Researcher: The target is 4-carboxymuconolactone decarboxylase from Actinomycetes: MKTFSGYEMSTRAAAGREVYARNFGVDAAEVERIMTEHAGAAFTREAYEAAGGPGWQSPALTDRERSIAVISALVALNVTDGRLSTYLALARRTGIDEEGLTALMILLSAYLGQPYTSLAMEAVRRTAGLDVGSSTGSAAN

The starting nanobody, numbered sequentially along its chain, is: QVQLVESGGALVQPGGSLRLSCAASGFLSNVLSMRWYRQAPGKEREWVAGMIVFFGASSYEDSVKGRFTISRDDARNTVYLQMNSLKPEDTAVYYCNVNGYGDYWGQGTQVTVSS

The predicted pose of the binder on its target:
């Protein structure tokens, strides 16, 4: 909402918005519009403050470690839609290859059971770096 | 190298319809968003419609909402913009964008709405 002219965004919230912009693959103005439309201004403001805090900002963790943690949490909650796909993309960006993502799902299966992790594994395979026009030709196979 | 190619731009009368296509050639991974922008003469490029992987849903700039529909065909790696009830102010070059930790842009397709 462009009516933020009377509202000063904190440095923490601005940093959080940039985390969402990066993870959504859009610029900060687009994030603002999209988040507000889907979740409302109040929730979006709090989401920015959280993402601007140490969970995403602390140098004690890398984005690779964050992606593993978030993927694990989503799989445990049976969230296998675009939310999972987003953090699988981050994992791949930080260098976790298809063997690594498979190993992660195998690891998780010991704690969560195979029904949940098999749904997540379907998402891993579906989002593997596919040549468009082929669902089975990825280098990960 | 991934390349995006838009097609479908044309001259149409007010009230008409067009379907723009954006086809990607090559290998795409880490896709996070797919979007359409437009740029009218003498104006800055503006966002028109988008699909964000995270939400799995489409969003639209207010002036096109209800008239334009973004969609995709994953099997063909193609993004579409269905444009209905076209108005002279929709006249612009339309650009496709795909982002996956880096932006890919097409070269644009001209849409002209006039009598």
């Amino acid at each position: 909402m462009k009516t933020f002219s009377g509202y000063e965004m904190s440095t923490r919230a601005a940093a959080g918005r940039e985390v969402y912009a990066r993870n959504f693959g859009v610029d900060a103005a687009e994030v603002e519009r999209i988040m507000t439309e889907h979740a409302g201004a109040a929730f979006t403001r709090e989401a920015y403050e959280a993402a601007g805090g140490p969970g995403w900002q602390s140098p004690a963790l890398t984005d690779r470690e964050r992606s593993i943690a978030v993927i694990s949490a989503l799989v445990a909650l049976n969230v296998t839609d675009g939310r999972l796909s987003t953090y699988l993309a981050l994992a791949r960006r930080t260098g976790i290859d298809e063997e690594g993502l498979t190993a992660l799902m195998i690891l998780l299966s010991a704690y969560l059971g195979q029904p949940y992790t098999s749904l997540a594994m379907e998402a891993v395979r579906r989002t593997a770096g596919l040549d468009v026009g082929s669902s089975t030709g990825s280098a990960a196979n | 190298q991934v390349q995006l190619v838009e097609s479908g731009g044309a001259l149409v009368q007010p009230g008409g319809s067009l379907r723009l296509s954006c086809a990607a050639s090559g290998f795409l991974s880490n896709v996070l968003s797919m979007r359409w922008y437009r740029q009218a003469p003498g104006k800055e490029r503006e966002w028109v419609a988008g699909m964000i992987v995270f939400f799995g849903a489409s969003s639209y700039e207010d002036s096109v909402k209800g008239r334009f529909t973004i969609s995709r065909d994953d099997a063909r790696n193609t993004v579409y913009l269905q444009m209905n009830s076209l108005k002279p102010e929709d006249t612009a070059v339309y650009y496709c964008n795909v982002n996956g930790y880096g932006d890919y842009w097409g070269q644009g397709t001209q849409v002209t709405v006039s009598s």

Modeller: All structures and binding effects here are computed predictions, not measurements.

Researcher: How does mutating the binder's phenylalanine 54 to leucine and phenylalanine 55 to tyrosine alter recognition of the target?

Modeller: Predicted recognition worsens greatly. In the starting CDR2 loop, Phe54 lies against the target's Phe24, Arg83, Thr86 and Tyr87, and Phe55 against its Phe24, Ile34, Met35 and His38. The variant has no reliable pose, perhaps because this largely hydrophobic patch needs closely fitting rings.

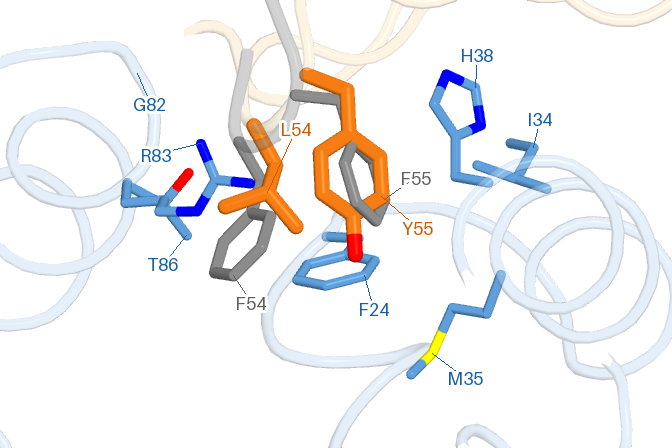
Phenylalanine 54 to leucine and phenylalanine 55 to tyrosine, with old side chains gray, new ones orange, and target residues including Phe24 and Ile34 blue. Each close-up shows one of several predicted models, with close polar atoms joined by dashes; the text goes by what most predictions agree on, which may be fewer bonds.

Researcher: Does binding get worse or better with phenylalanine 27 to tyrosine and phenylalanine 54 to leucine?

Modeller: Far worse, the prediction says, with no dependable pose. The binder's Phe27 originally touches target Gly129 and Leu130, but both setbacks share Leu54, casting suspicion on the lost ring.

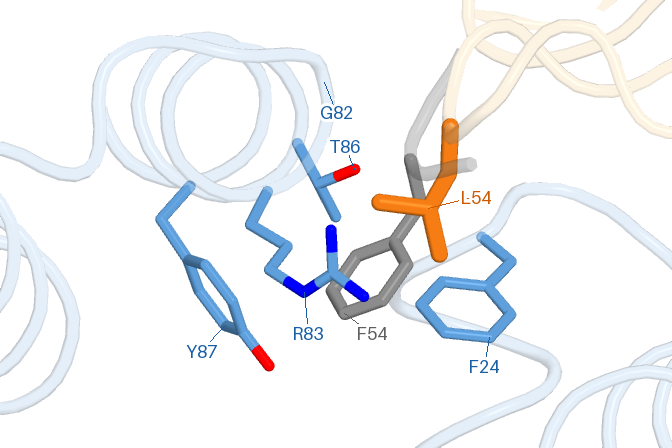
Phenylalanine 54 to leucine, near target Phe24, Arg83 and Tyr87.

Researcher: Comment on whether serine 33 to valine with phenylalanine 55 to threonine favours binding.

Modeller: It strongly disfavours predicted binding, and the binder cannot be placed confidently. Valine lacks the hydroxyl for Ser33's hydrogen bond to the target's Gly25 backbone, and threonine offers much less packing surface than phenylalanine. Either could matter.

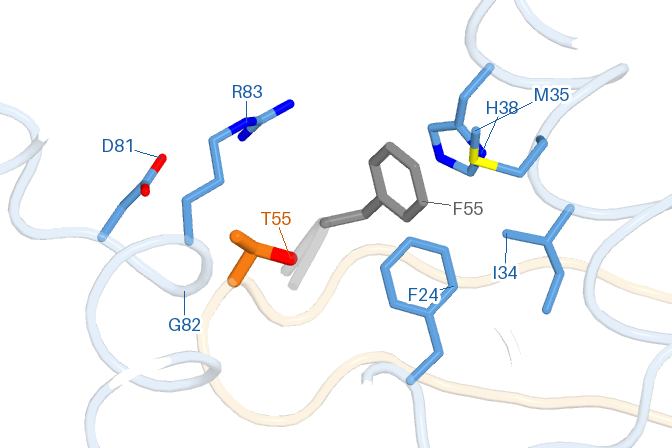
Phenylalanine 55 to threonine, overlaid on the earlier pose near target Phe24, Ile34 and Met35.

Researcher: Does phenylalanine 27 to tyrosine with asparagine 99 to glutamine favour binding or disfavour it?

Modeller: Neither, as modelled, so the start remains the running best. The pose shifts, and binder Tyr27 hydrogen-bonds to the target backbone at Ala128 and Gly129, while Gln99 keeps the contact with target Gly25. The new bonds may only repay the cost of displacing water.

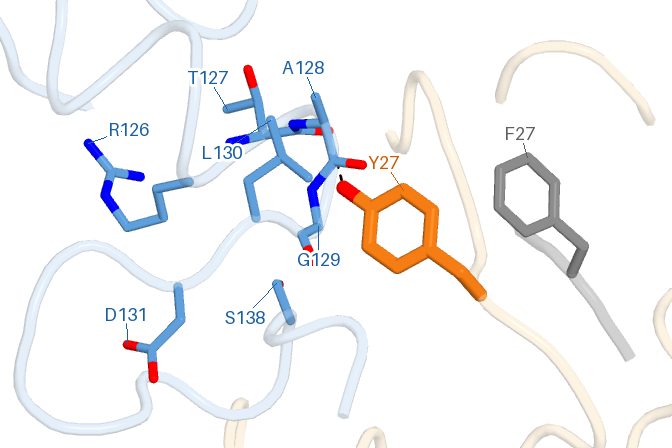
Phenylalanine 27 to tyrosine, near target Ala128 and Gly129.

Researcher: Does methionine 34 to serine with phenylalanine 54 to tyrosine hold the target more firmly than the running best?

Modeller: Yes, more firmly in the prediction, and both mutations carry forward. Binder Tyr54 keeps phenylalanine's packing and its backbone hydrogen bonds with target Arg83 and Thr86. Binder position 34 has no steady target contact before or after, so the contacts don't explain the gain.

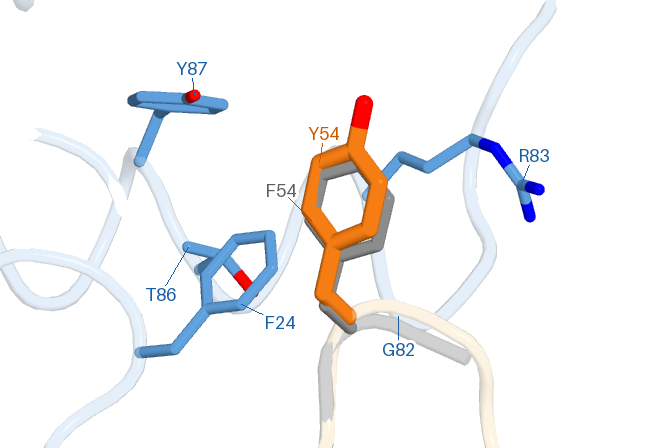
Phenylalanine 54 to tyrosine, near target Phe24, Arg83 and Thr86.

Researcher: What happens when the binder carries phenylalanine 27 to leucine and serine 33 to valine?

Modeller: Predicted binding deteriorates. Binder position 27 trades its current target partners, Asp131 and Val132, for Gly129, and Val33 loses the hydrogen bond to target Gly25. The pose shifts, also breaking bonds from binder Trp47 to target Glu30 and from binder Tyr54 to target Thr86.

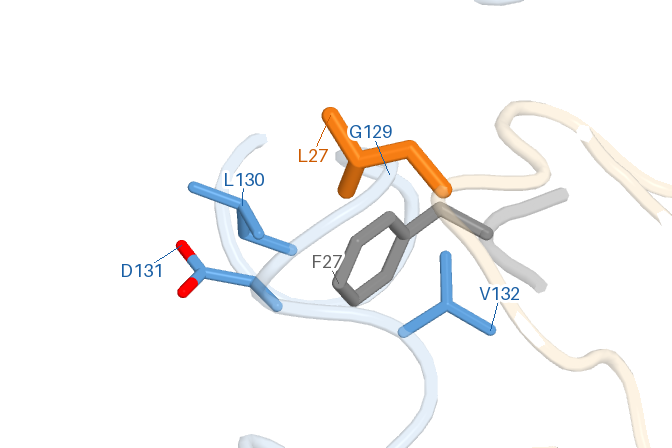
Phenylalanine 27 to leucine, near target Gly129, Asp131 and Val132.

Researcher: How do phenylalanine 27 to leucine and arginine 35 to isoleucine alter recognition?

Modeller: Modelled recognition worsens. Binder Leu27 finds no lasting partner, and Ile35 touches target Glu30 but cannot replace arginine's salt bridge to it. Losing that charge pairing plausibly contributes.

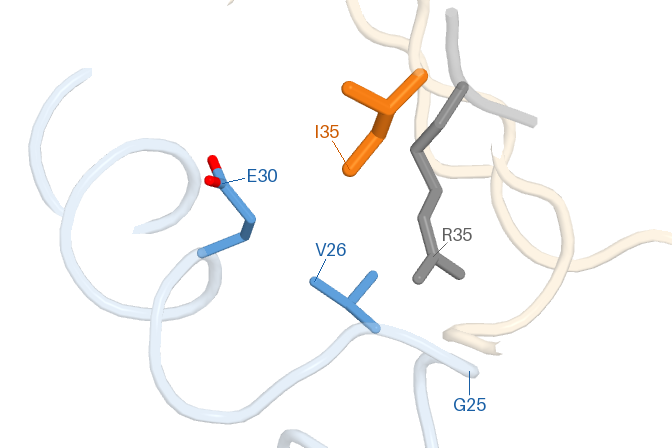
Arginine 35 to isoleucine, near target Val26 and Glu30.

Researcher: Is binding worse or better with leucine 28 to lysine and serine 29 to asparagine?

Modeller: Most likely neither, by the prediction, and neither is kept. These binder positions at most graze the target before and after, which may explain their tolerance.

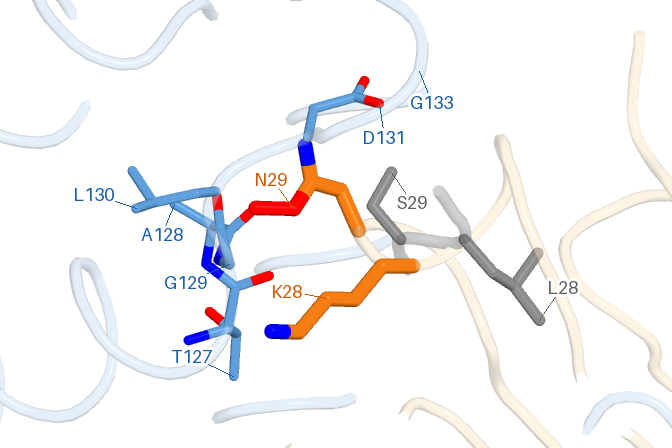
Leucine 28 to lysine and serine 29 to asparagine, near target Gly129 and Leu130.

Researcher: Comment on whether arginine 35 to isoleucine with tyrosine 54 to asparagine favours binding.

Modeller: It heavily disfavours computed binding, leaving no trustworthy pose. The likely cost is removing both the charge facing target Glu30 and the ring against target Phe24 and Tyr87, which small, polar asparagine cannot mimic.

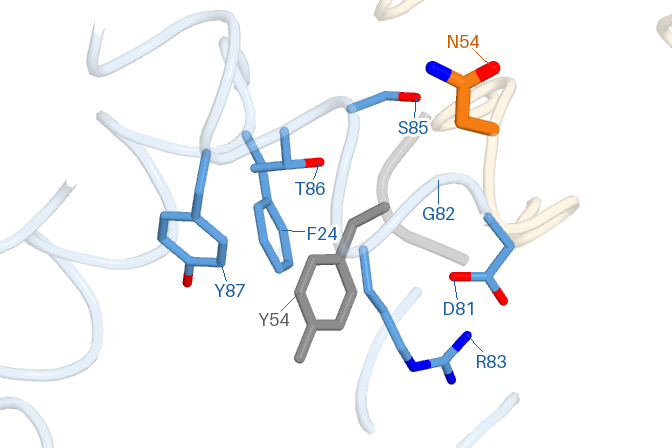
Tyrosine 54 to asparagine, overlaid on the earlier pose near target Phe24 and Tyr87.

Researcher: Does valine 53 to isoleucine with asparagine 99 to leucine favour binding or disfavour it?

Modeller: Disfavours it, as predicted. Binder Ile53 keeps target Ser85 but loses Gly82, while Leu99 still meets target Gly25. Binder Tyr101 also leaves target Ala89 and Leu90, so the added hydrophobic bulk seems to buy no better fit.

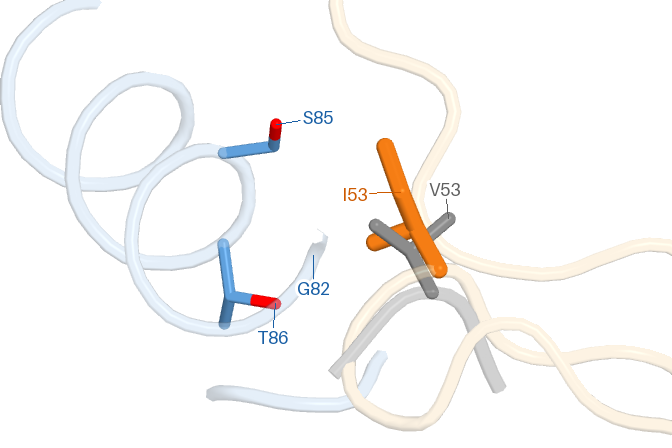
Valine 53 to isoleucine, near target Gly82 and Ser85.

Researcher: I'm curious whether leucine 32 to tryptophan with valine 53 to tyrosine holds the target more firmly than the running best.

Modeller: No, it is expected to hold far less firmly, and no convincing pose emerges. Binder Leu32 sits against target Phe24 and Gly25, and binder Val53 against target Gly82 and Ser85. Large rings may not fit so near the target's backbone.

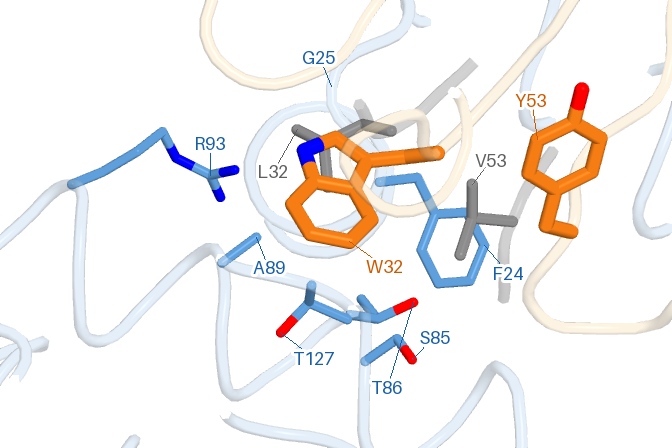
Leucine 32 to tryptophan and valine 53 to tyrosine, near target Phe24, Gly25 and Ser85.

Researcher: What happens with phenylalanine 27 to histidine and valine 53 to serine?

Modeller: Predicted binding stays level, and the running best stands. Both new residues only brush the target, while binder Asn30 gains a hydrogen bond to target Arg92. The old hydrophobic contacts appear dispensable, or are compensated.

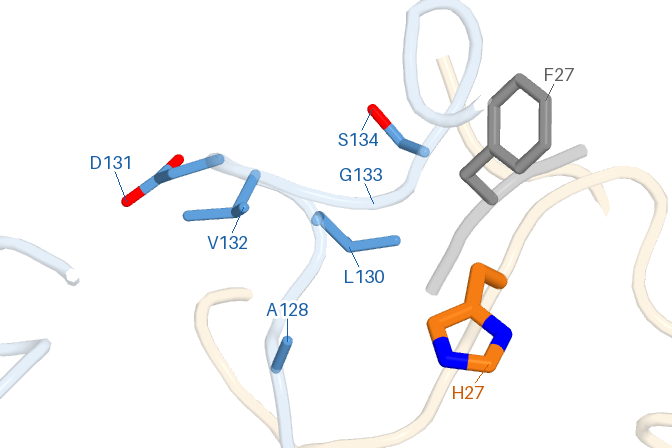
Phenylalanine 27 to histidine, near target Leu130, Asp131 and Val132.

Researcher: How do phenylalanine 55 to tryptophan and tyrosine 101 to valine alter recognition?

Modeller: Computed recognition is about unchanged, so neither is adopted. Binder Trp55 keeps target Phe24, Ile34 and Met35 and adds His38 and Arg83. Binder Val101 gives up tyrosine's packing against target Ala89, Leu90 and Arg93. A gain and a loss may cancel.

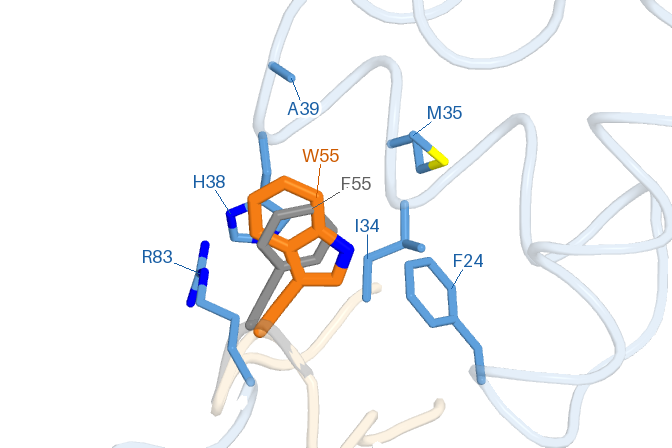
Phenylalanine 55 to tryptophan, near target Phe24, His38 and Arg83.

Researcher: Does binding get worse or better with isoleucine 52 to valine and tyrosine 101 to leucine?

Modeller: Better, by the prediction, making this the running best. Binder Val52 keeps target Phe24 and Ile34 but drops Val26, and Leu101 settles against target Arg92. Binder Leu32 adds target Thr86 and Ala89, and binder Asp62 gains a salt bridge with target Arg33. Smaller side chains may improve the seating, though neither mutation can be credited alone.

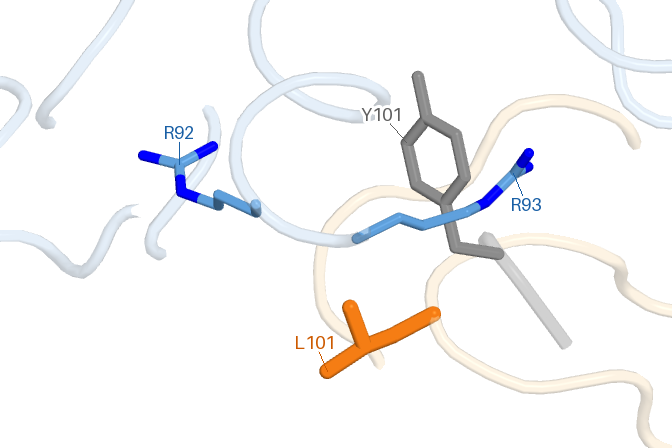
Tyrosine 101 to leucine near target Arg92 and Arg93, with the old binder overlaid on the new pose.

Researcher: Comment on whether tyrosine 54 to phenylalanine with serine 58 to arginine favours binding.

Modeller: It disfavours modelled binding. Binder Phe54 retains the ring's packing and Arg58 only skims target His38, but the salt bridges from binder Asp62 and Lys65 to target Arg33 and Glu37 disappear. Arginine may disturb those pairings, so this doesn't establish that tyrosine's hydroxyl matters.

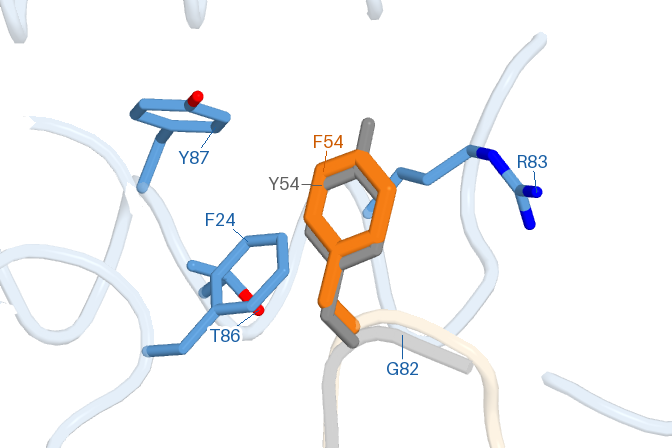
Tyrosine 54 to phenylalanine, near target Phe24, Arg83 and Tyr87.

Researcher: Does leucine 32 to tryptophan with valine 52 to leucine favour binding or disfavour it?

Modeller: Disfavours it severely in the prediction, with no credible pose. Both binder positions touch target Phe24 in the running best, so crowding there is plausible, especially as the earlier Trp32 variant fares similarly.

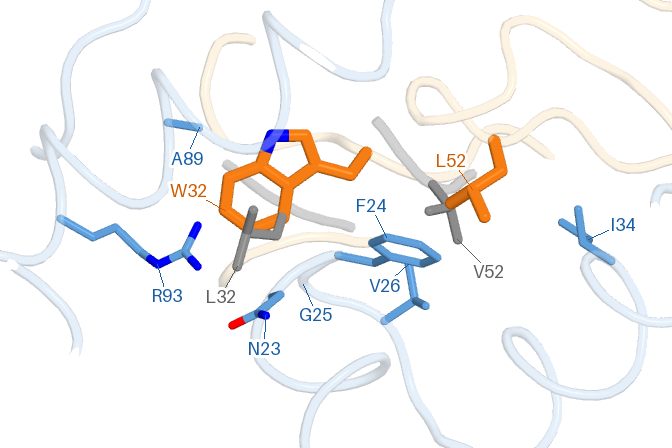
Leucine 32 to tryptophan and valine 52 to leucine, near target Phe24, Gly25 and Ile34.

Researcher: Does leucine 32 to valine with serine 33 to threonine hold the target more firmly than the running best?

Modeller: No, far less firmly, as computed. Binder Val32 keeps target Phe24 but loses Gly25, Thr86 and Ala89. Binder Thr33 bonds to the backbone of target Phe24 instead of Gly25, and binder Arg35 loses its own bond to Gly25. Side chains that branch near the backbone may fit this stretch poorly.

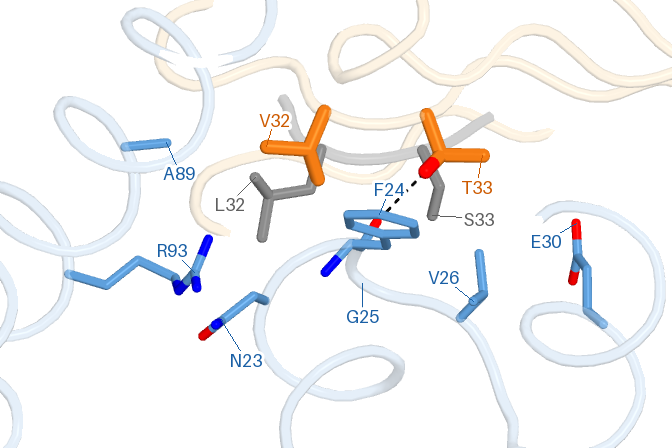
Leucine 32 to valine and serine 33 to threonine, near target Phe24, Gly25 and Val26.

Researcher: Which design is best overall?

Modeller: The one carrying methionine 34 to serine, isoleucine 52 to valine, phenylalanine 54 to tyrosine and tyrosine 101 to leucine. It is predicted to bind far better than the start, with moderate confidence in its interface. Its sequence is: QVQLVESGGALVQPGGSLRLSCAASGFLSNVLSSRWYRQAPGKEREWVAGMVVYFGASSYEDSVKGRFTISRDDARNTVYLQMNSLKPEDTAVYYCNVNGLGDYWGQGTQVTVSS

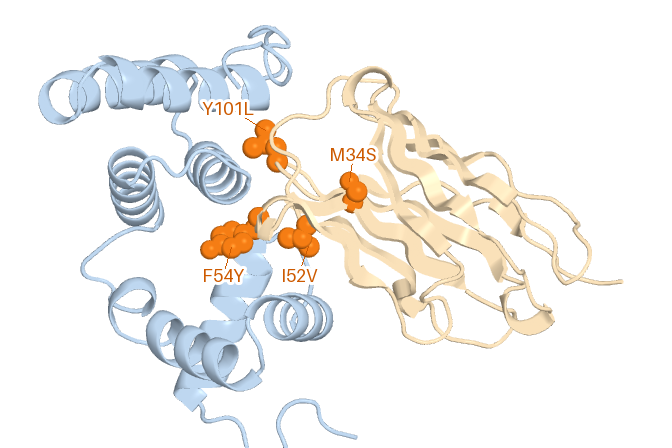
The final complex, with the target pale blue, the binder pale orange and side chains that differ from the start as orange spheres.

Researcher: What does this target want from a binder?

Modeller: The mutations come in pairs, so individual preferences are inferences. The predictions favour surrounding target Phe24 with the binder's leucine at 32, a compact aliphatic residue at 52, and aromatic rings at 54 and 55. They also favour binder Ser33 bonding to the target's Gly25 backbone, binder Leu101 against target Arg92, and binder Arg35, Asp62 and Lys65 pairing with target Glu30, Arg33 and Glu37 respectively.

Binder positions 28 and 29 look tolerant, and 27 accepts tyrosine or histidine. The predictions argue against tryptophan or valine at 32, branching at 33, losing the charge at 35, enlarging 53, and removing the ring at 54 or 55.